The target is the alpha subunit of transcription initiation factor IIE from Halostagnicola.

Target sequence: MSTASHDRAVPEQAFSGVSELESSKAKLVYLALLVTEEATTTELQRMLDLPKLTLLPILTSLVHQDLAQCTEDGYACQ

Starting nanobody, numbered sequentially along the chain: QVQLQESGGGLVQAGGSLRLSCAASGNIDSVAFWGWYRQAPGKEREFVAAIDDDGSTNYADSVKGRFTISRDNAKNTVYLQMNSLKPEDTAVYYCASLDYLYWGQGTQVTVSS

Predicted starting complex, target first:
């Protein structure tokens, strides 16, 4: 490999979505979904060290804002 | 078909109290995680409080010490006791089932100075 220069820019839609989120925890949850593409509630809890009482309201807000969607097994970025 | 219906909103003077209720009806198992949200005109809907089936709670910082979320599992109902109300609390309040992602229709709370 002669050069390692590739820019893995976050898509424009993802930047817009992250910038609209008011809390640091909401930004972390959204970015975790972008990286994983889909994750269960349990996986998000383990990755982020957040209890369900914190995580579920954030996920509900992300779905309401069309930044995430509920899947059969968990949540996915939109 | 599931419906969540809020009630108990209205007009109250600053410093006053209101109690909101939200009942789930239709073909639904008991809600494990309830939430309350609010939306002021021109703002995003924001989190207020959540309660799980063990009775553990989580509150937004702006309402801690003034609002209390509670539930009655026999009635499949969640409540929000709002004390020491401020004009900044004026909003449409929505209940939600966080595990099923259902929303209520909203109830208006208006706090006059």
């Amino acid at each position: 490999m002669s050069t390692a220069s590739h820019d893995r820019a976050v898509p424009e839609q993802a930047f817009s979505g992250v910038s609209e989120l008011e809390s640091s925890k909401a930004k972390l949850v959204y970015l975790a979904l972008l990286v994983t593409e889909e994750a269960t509630t349990t996986e998000l809890q383990r990755m982020l060290d957040l209890p369900k009482l914190t995580l579920l309201p954030i996920l509900t807000s992300l779905v309401h804002q069309d930044l995430a969607q509920c899947t059969e097994d968990g949540y996915a970025c939109q | 078909q599931v419906q969540l219906q809020e009630s108990g909103g209205g007009l109250v003077q600053a410093g006053g109290s209101l109690r909101l209720s939200c009942a789930a009806s239709g073909n639904i198992d008991s809600v494990a995680f309830w939430g309350w949200y609010r939306q002021a005109p021109g703002k995003e809907r924001e989190f207020v409080a959540a309660i799980d089936d063990d009775g553990s709670t989580n509150y937004a910082d702006s309402v801690k010490g003034r609002f209390t979320i509670s539930r009655d599992n026999a009635k499949n109902t969640v409540y929000l006791q709002m004390n020491s109300l401020k004009p900044e609390d004026t909003a449409v309040y929505y209940c939600a089932s966080l595990d099923y992602l259902y929303w209520g229709q909203g109830t208006q709370v208006t706090v006059s100075s």

None of these binders has been made or tested, so every structure and outcome here is a computed prediction.

Q: With the starting nanobody as the template, what does L101P in its CDR3 loop do?

A: It is predicted to weaken binding greatly. L101 rests against the target's T60, V63 and C70, while the proline mutant cannot be placed reliably on the target. Proline has less reach than leucine and restricts the backbone, and either may matter in this version of the nanobody. The template keeps L101.

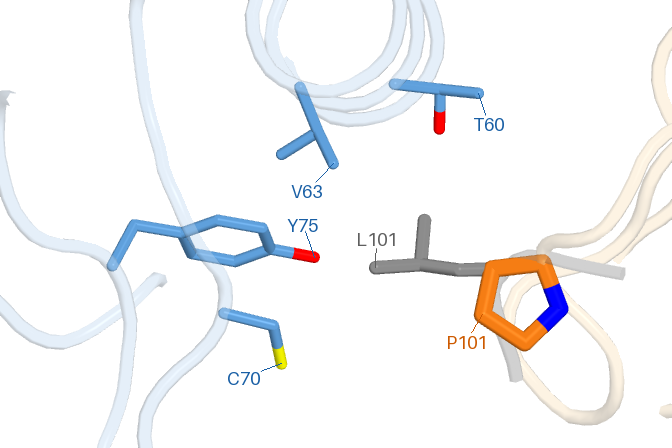
L101P laid onto the template's pose, with the old side chain in gray, the new one in orange, and target residues T60, V63, C70 and Y75 in blue. Only one of the repeated predictions is pictured each time, with dashes for its possible hydrogen bonds; the description keeps to bonds found in a majority of the models.

Q: What about D52E, in CDR2?

A: This mutant is far inferior by the score. D52 lies against the target's L53, and with glutamate no dependable binding arrangement emerges. The charge is unchanged, so the extra methylene group is the likely difficulty.

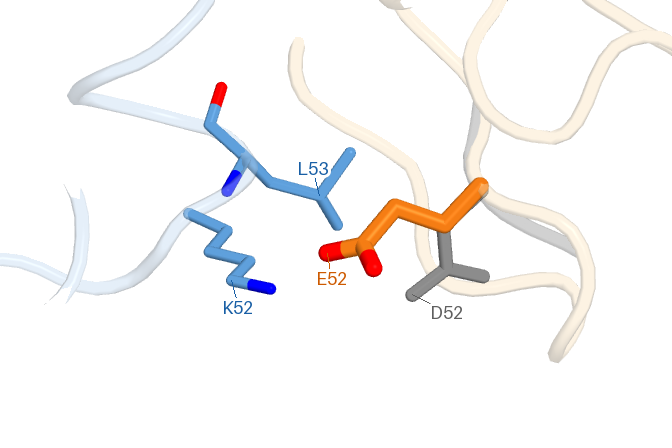
D52E on the template's pose, beside target residues K52 and L53.

Q: How does F33L in CDR1 fare together with T57I in CDR2?

A: The pair is predicted to be very damaging. F33 covers the target's K52, L53 and L56, whereas T57 only grazes L53. The mutant's position on the target is uncertain. Losing the broad aromatic face is a plausible cause, but the effects of the two edits cannot be separated.

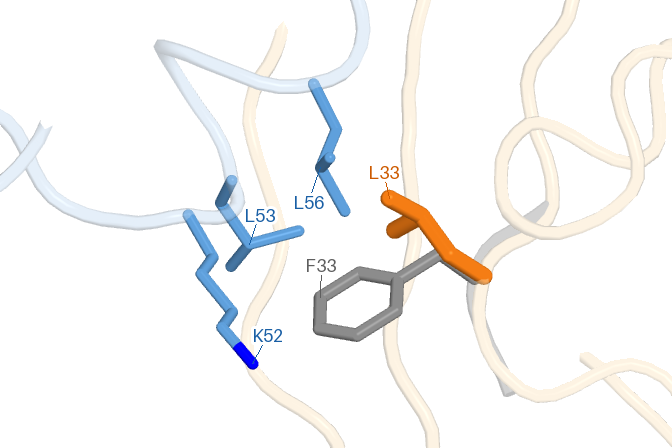
F33L on the template's pose, with target residues K52, L53 and L56.

Q: What happens with L98P, in CDR3?

A: The mutant is predicted to bind much more weakly. L98 sits against L56, P57 and T60 on a target helix, and no convincing complex is found once it becomes proline. The edit may both remove nonpolar contact and bend the loop away from its binding shape.

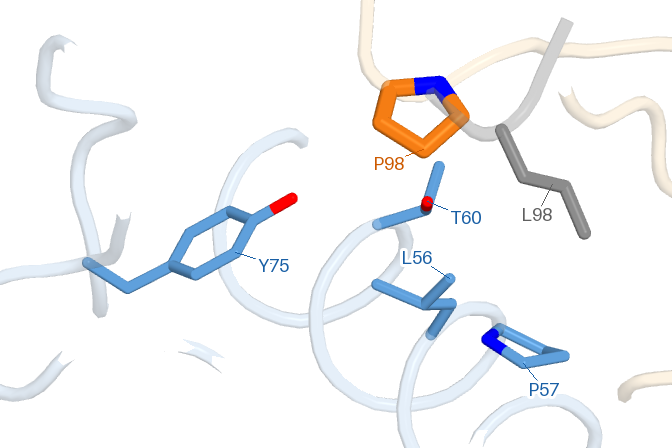
L98P with target residues L56, P57, T60 and Y75.

Q: What does F33V do on its own?

A: It is predicted to weaken binding sharply. The ring's contacts with the target's K52, L53 and L56 give way to an unresolved binding mode. Valine is hydrophobic too, but short and branched near the backbone, which suggests that this site needs the reach or flat shape of phenylalanine.

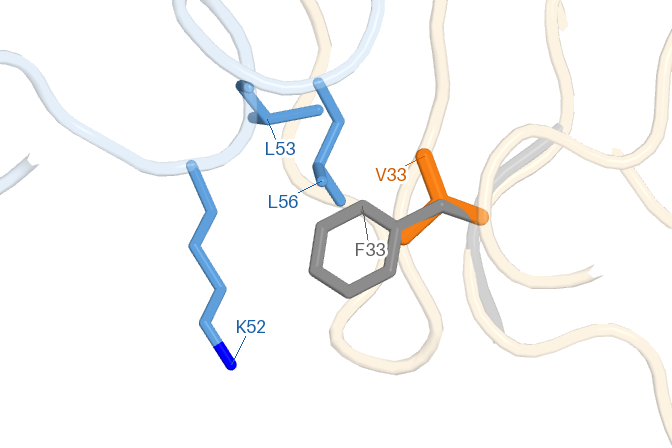
F33V on the template's pose, near target residues K52, L53 and L56.

Q: And F33Y combined with A50F, in CDR2?

A: By the score, this combination is far inferior. In the template, F33 meets the target's K52, L53 and L56, and A50 just brushes L53 and P57. The mutant has no trustworthy placement. Tyrosine adds a polar hydroxyl near a largely nonpolar patch, and phenylalanine replaces a methyl with a bulky side chain. Either could spoil the fit.

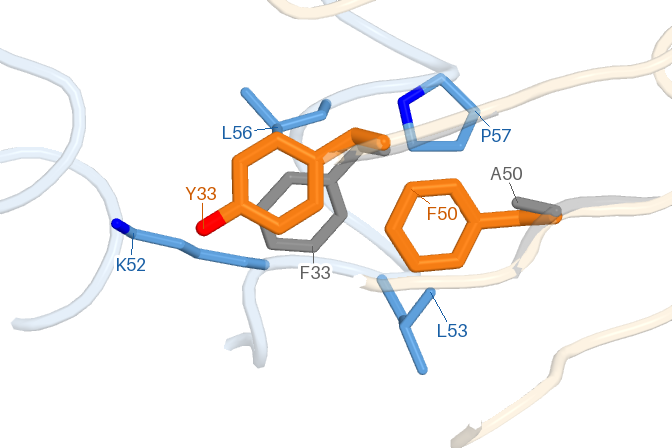
F33Y and A50F on the template's pose, with target residues K52, L53, L56 and P57.

Q: What comes of two CDR2 edits, D52S and S56T?

A: Together they are predicted to be highly damaging. The contacts around the target's L53 shift: binder position 52 goes from close contact to a faint touch, position 56 does the reverse, and A50 now presses against L53 too. The new contacts apparently do not compensate for what is disturbed, though neither edit can be singled out.

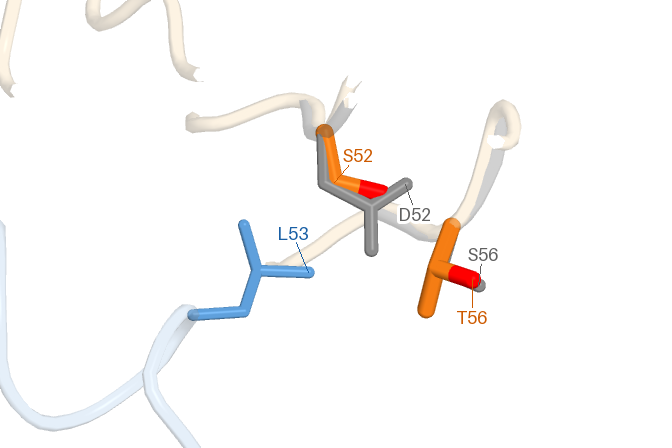
D52S and S56T around target residue L53, with the template laid onto the mutant's pose.

Q: What if binder position 56 alone changes, through S56Y?

A: The nanobody is predicted to bind far more weakly. Serine hardly reaches the target's L53, and the much larger tyrosine engages it no further. The contacts do not explain a loss this large.

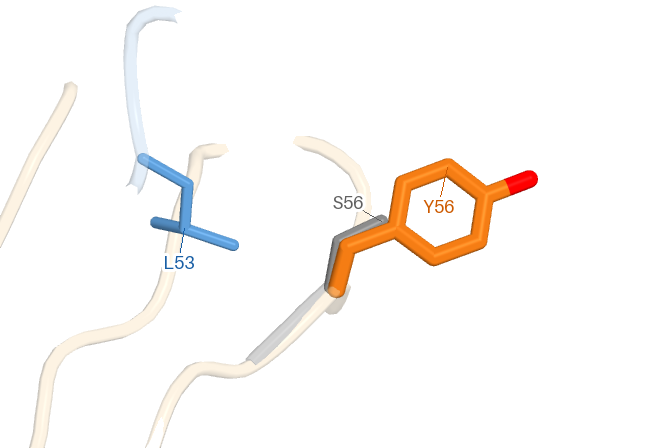
S56Y beside target residue L53.

Q: How does N58H, further along CDR2, turn out?

A: It is predicted to be severely damaging. N58 both leans on the target's L53 and hydrogen bonds to its backbone. With histidine, the complex is too uncertain to read. Histidine can form hydrogen bonds, but its ring probably cannot reproduce the geometry of asparagine's small amide.

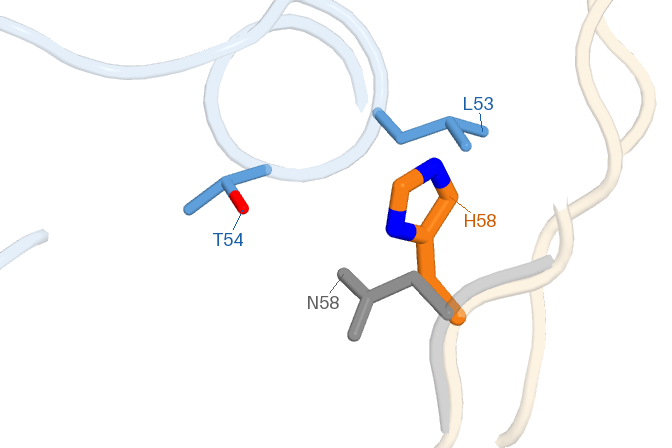
N58H on the template's pose, next to target residues L53 and T54.

Q: What is the effect of A50Y?

A: This edit is predicted to weaken binding substantially. A50 lightly touches the target's L53 and P57, and the tyrosine mutant finds no well-defined position. A light contact need not mean there is room to grow. Both mutants with a ring here fare poorly, consistent with a tight space.

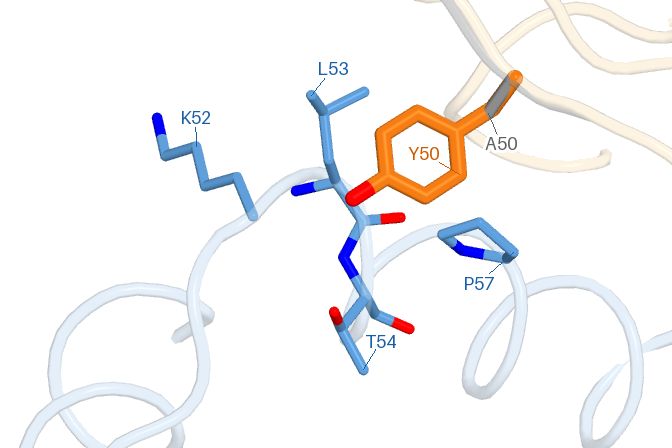
A50Y on the template's pose, with target residues K52, L53, T54 and P57.

Q: What do the neighboring edits T57I and N58Y do together?

A: They give a mutant that is far inferior by the score. T57's glancing contact and N58's hydrogen bond both involve the target's L53, and neither can be followed in the mutant, whose placement is unreliable. Losing the amide would fit the N58H result, but T57I may contribute.

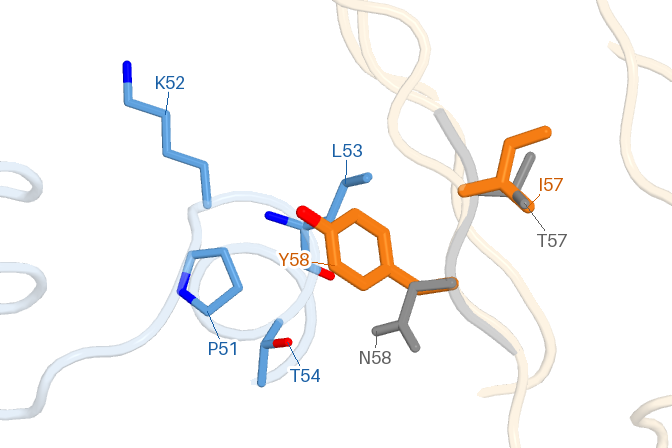
N58Y and T57I on the template's pose, with target residues P51, K52, L53 and T54.

Q: What about T57S?

A: It is predicted to strengthen binding, and this mutant becomes the template. Serine, like threonine, only skims the target's L53, so the contacts offer no explanation. Keeping the hydroxyl while dropping the methyl group might let CDR2 settle more comfortably.

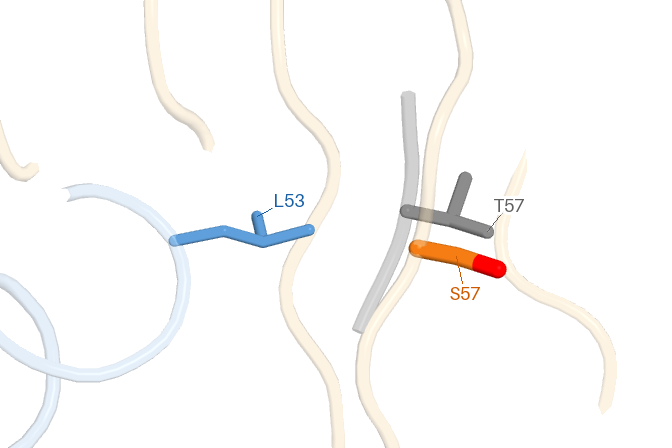
T57S beside target residue L53.

Q: With S57 in place, what does Y100R in CDR3 do?

A: The mutant is predicted to bind more tightly, so the template now carries T57S and Y100R. Neither tyrosine nor arginine holds a lasting contact with the target here. A flexible, charged side chain may suit the loop better than an aromatic one, but no direct interaction accounts for the gain.

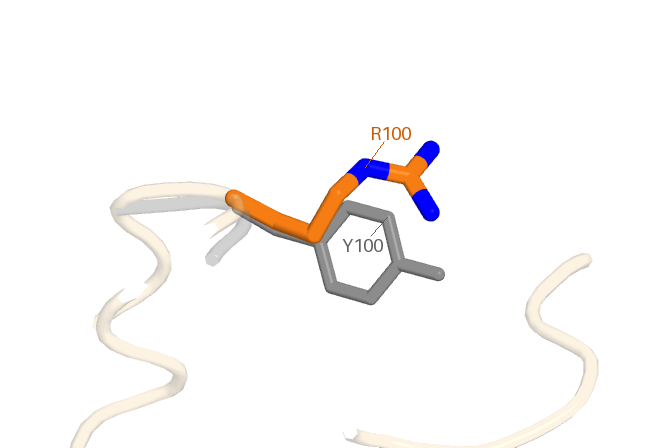
Y100R, with no target residue near enough to be drawn.

Q: How does L101P behave in this template?

A: It is predicted to be tolerated, with about the same score, and the template stays as it is. L101 now contacts the target's T60 and C70, while proline retains only C70. The same edit is very damaging in the starting design, so its effect depends on the surrounding sequence. The adjacent R100 may help the loop accept it, although S57 also differs.

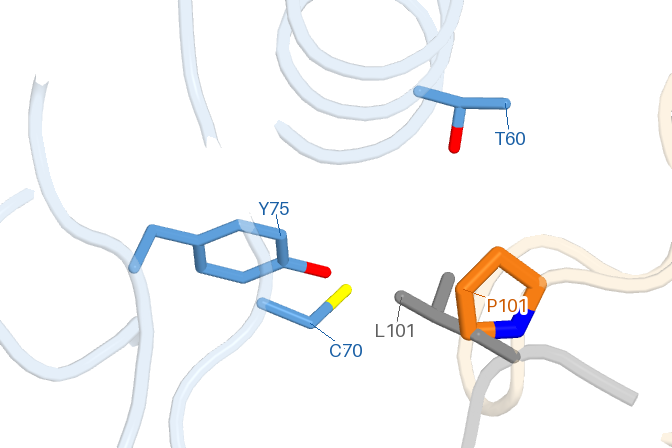
L101P with target residues T60, C70 and Y75.

Q: What happens when CDR3 takes both L98Y and L101I?

A: Binding is predicted to weaken markedly. The two leucines cover the target's L56, P57, T60 and C70 between them, and the mutant yields no credible complex. Tyrosine may be too bulky against the helix, or isoleucine's branching may fit the loop poorly.

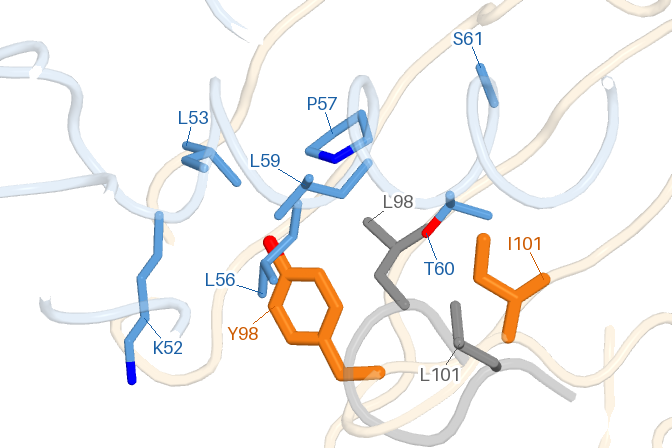
L98Y and L101I on the template's pose, with target residues including L56, P57, L59 and T60.

Q: And F33I together with L101W?

A: This pair is predicted to be strongly damaging. In the template, F33 meets the target's K52, L53 and L56, and L101 meets T60 and C70. Where the mutant would sit is unclear. Removing the ring at 33 echoes F33V, though the large tryptophan could also crowd the interface.

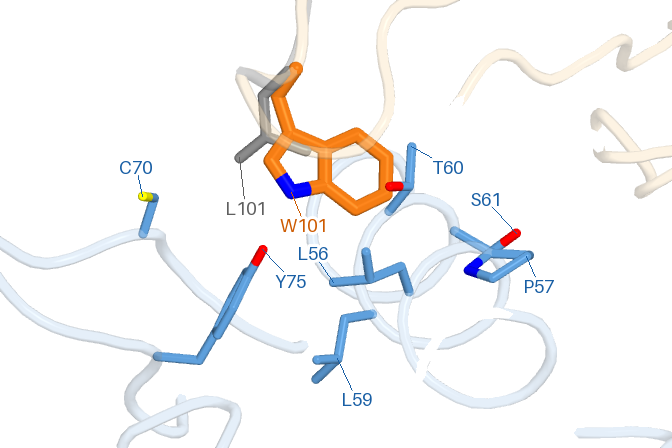
L101W on the template's pose, with target residues including T60, C70 and Y75.

Q: What does W34Y in CDR1 do when paired with L101P?

A: The combination is predicted to be advantageous, and both edits enter the template. Binder position 34 has no persistent target contact before or after. P101 rests on the target's T60, V63 and C70, adding V63 to what leucine reaches. R100 now lies against the target's C70 and hydrogen bonds to the backbone of T71. Since L101P alone is roughly neutral in the same template, W34Y appears to make the difference, by itself or in concert with proline, perhaps by changing how CDR3 is supported.

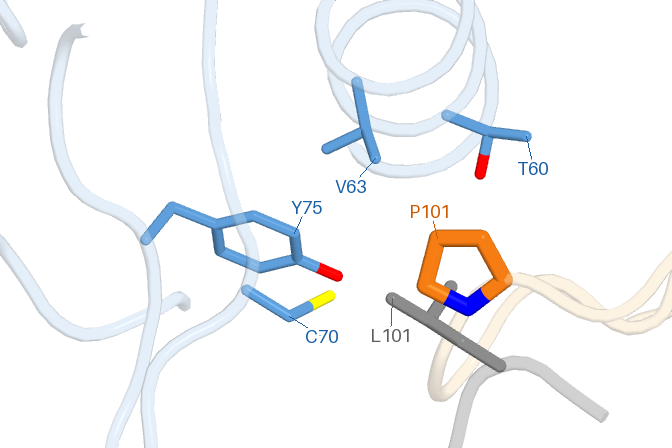
L101P with target residues T60, V63, C70 and Y75.

The best design carries W34Y, T57S, Y100R and L101P. It is far superior to the starting nanobody by the score, and its interface is modelled with confidence.

Its sequence: QVQLQESGGGLVQAGGSLRLSCAASGNIDSVAFYGWYRQAPGKEREFVAAIDDDGSSNYADSVKGRFTISRDNAKNTVYLQMNSLKPEDTAVYYCASLDRPYWGQGTQVTVSS

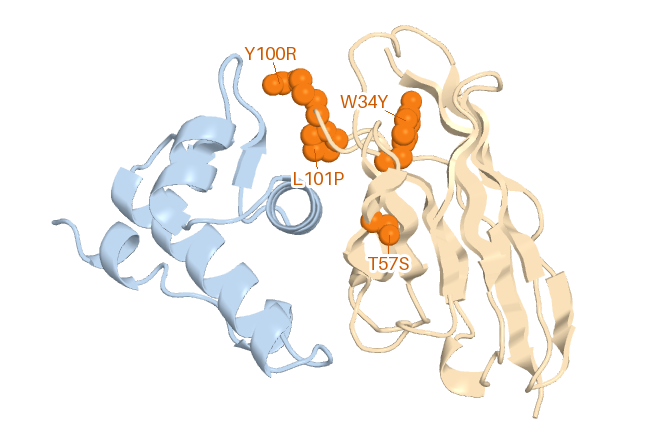
The whole final complex, with the target in pale blue, the binder in pale orange, and the side chains changed by W34Y, T57S, Y100R and L101P as orange spheres.

For this target, the predictions favor a close, largely nonpolar fit along the helical stretch from K52 to H64. The binder's F33 supplies an aromatic face for the target's K52, L53 and L56, and L98 supplies an aliphatic side chain for P57 and T60. Around the target's L53, the favored binder residues are compact: alanine at 50, aspartate at 52, serine at 56 and 57, and asparagine at 58 for the backbone hydrogen bond.

The framework carries part of the modelled interface too, although no edit probes it. Binder Y37 hydrogen bonds to the backbone of the target's P57 and touches T60, F47 rests on P57, W103 meets T60 and H64, and R45 also meets H64. Binder D61 hydrogen bonds to the target's S19 and, through its backbone, to E22, at the possible cost of bringing like charges together.

In CDR3, the predictions favor a loop that reaches the target's strands. The backbone of binder D99 hydrogen bonds to the target's Y75, the long arginine at 100 engages C70 and T71, and proline at 101 covers T60, V63 and C70. That proline is favored only alongside Y34, S57 and R100, so residues with little direct contact deserve attention as well.

The predictions argue against shrinking F33, lengthening D52, replacing N58, putting aromatic rings at 50 or 56, and introducing proline at 98.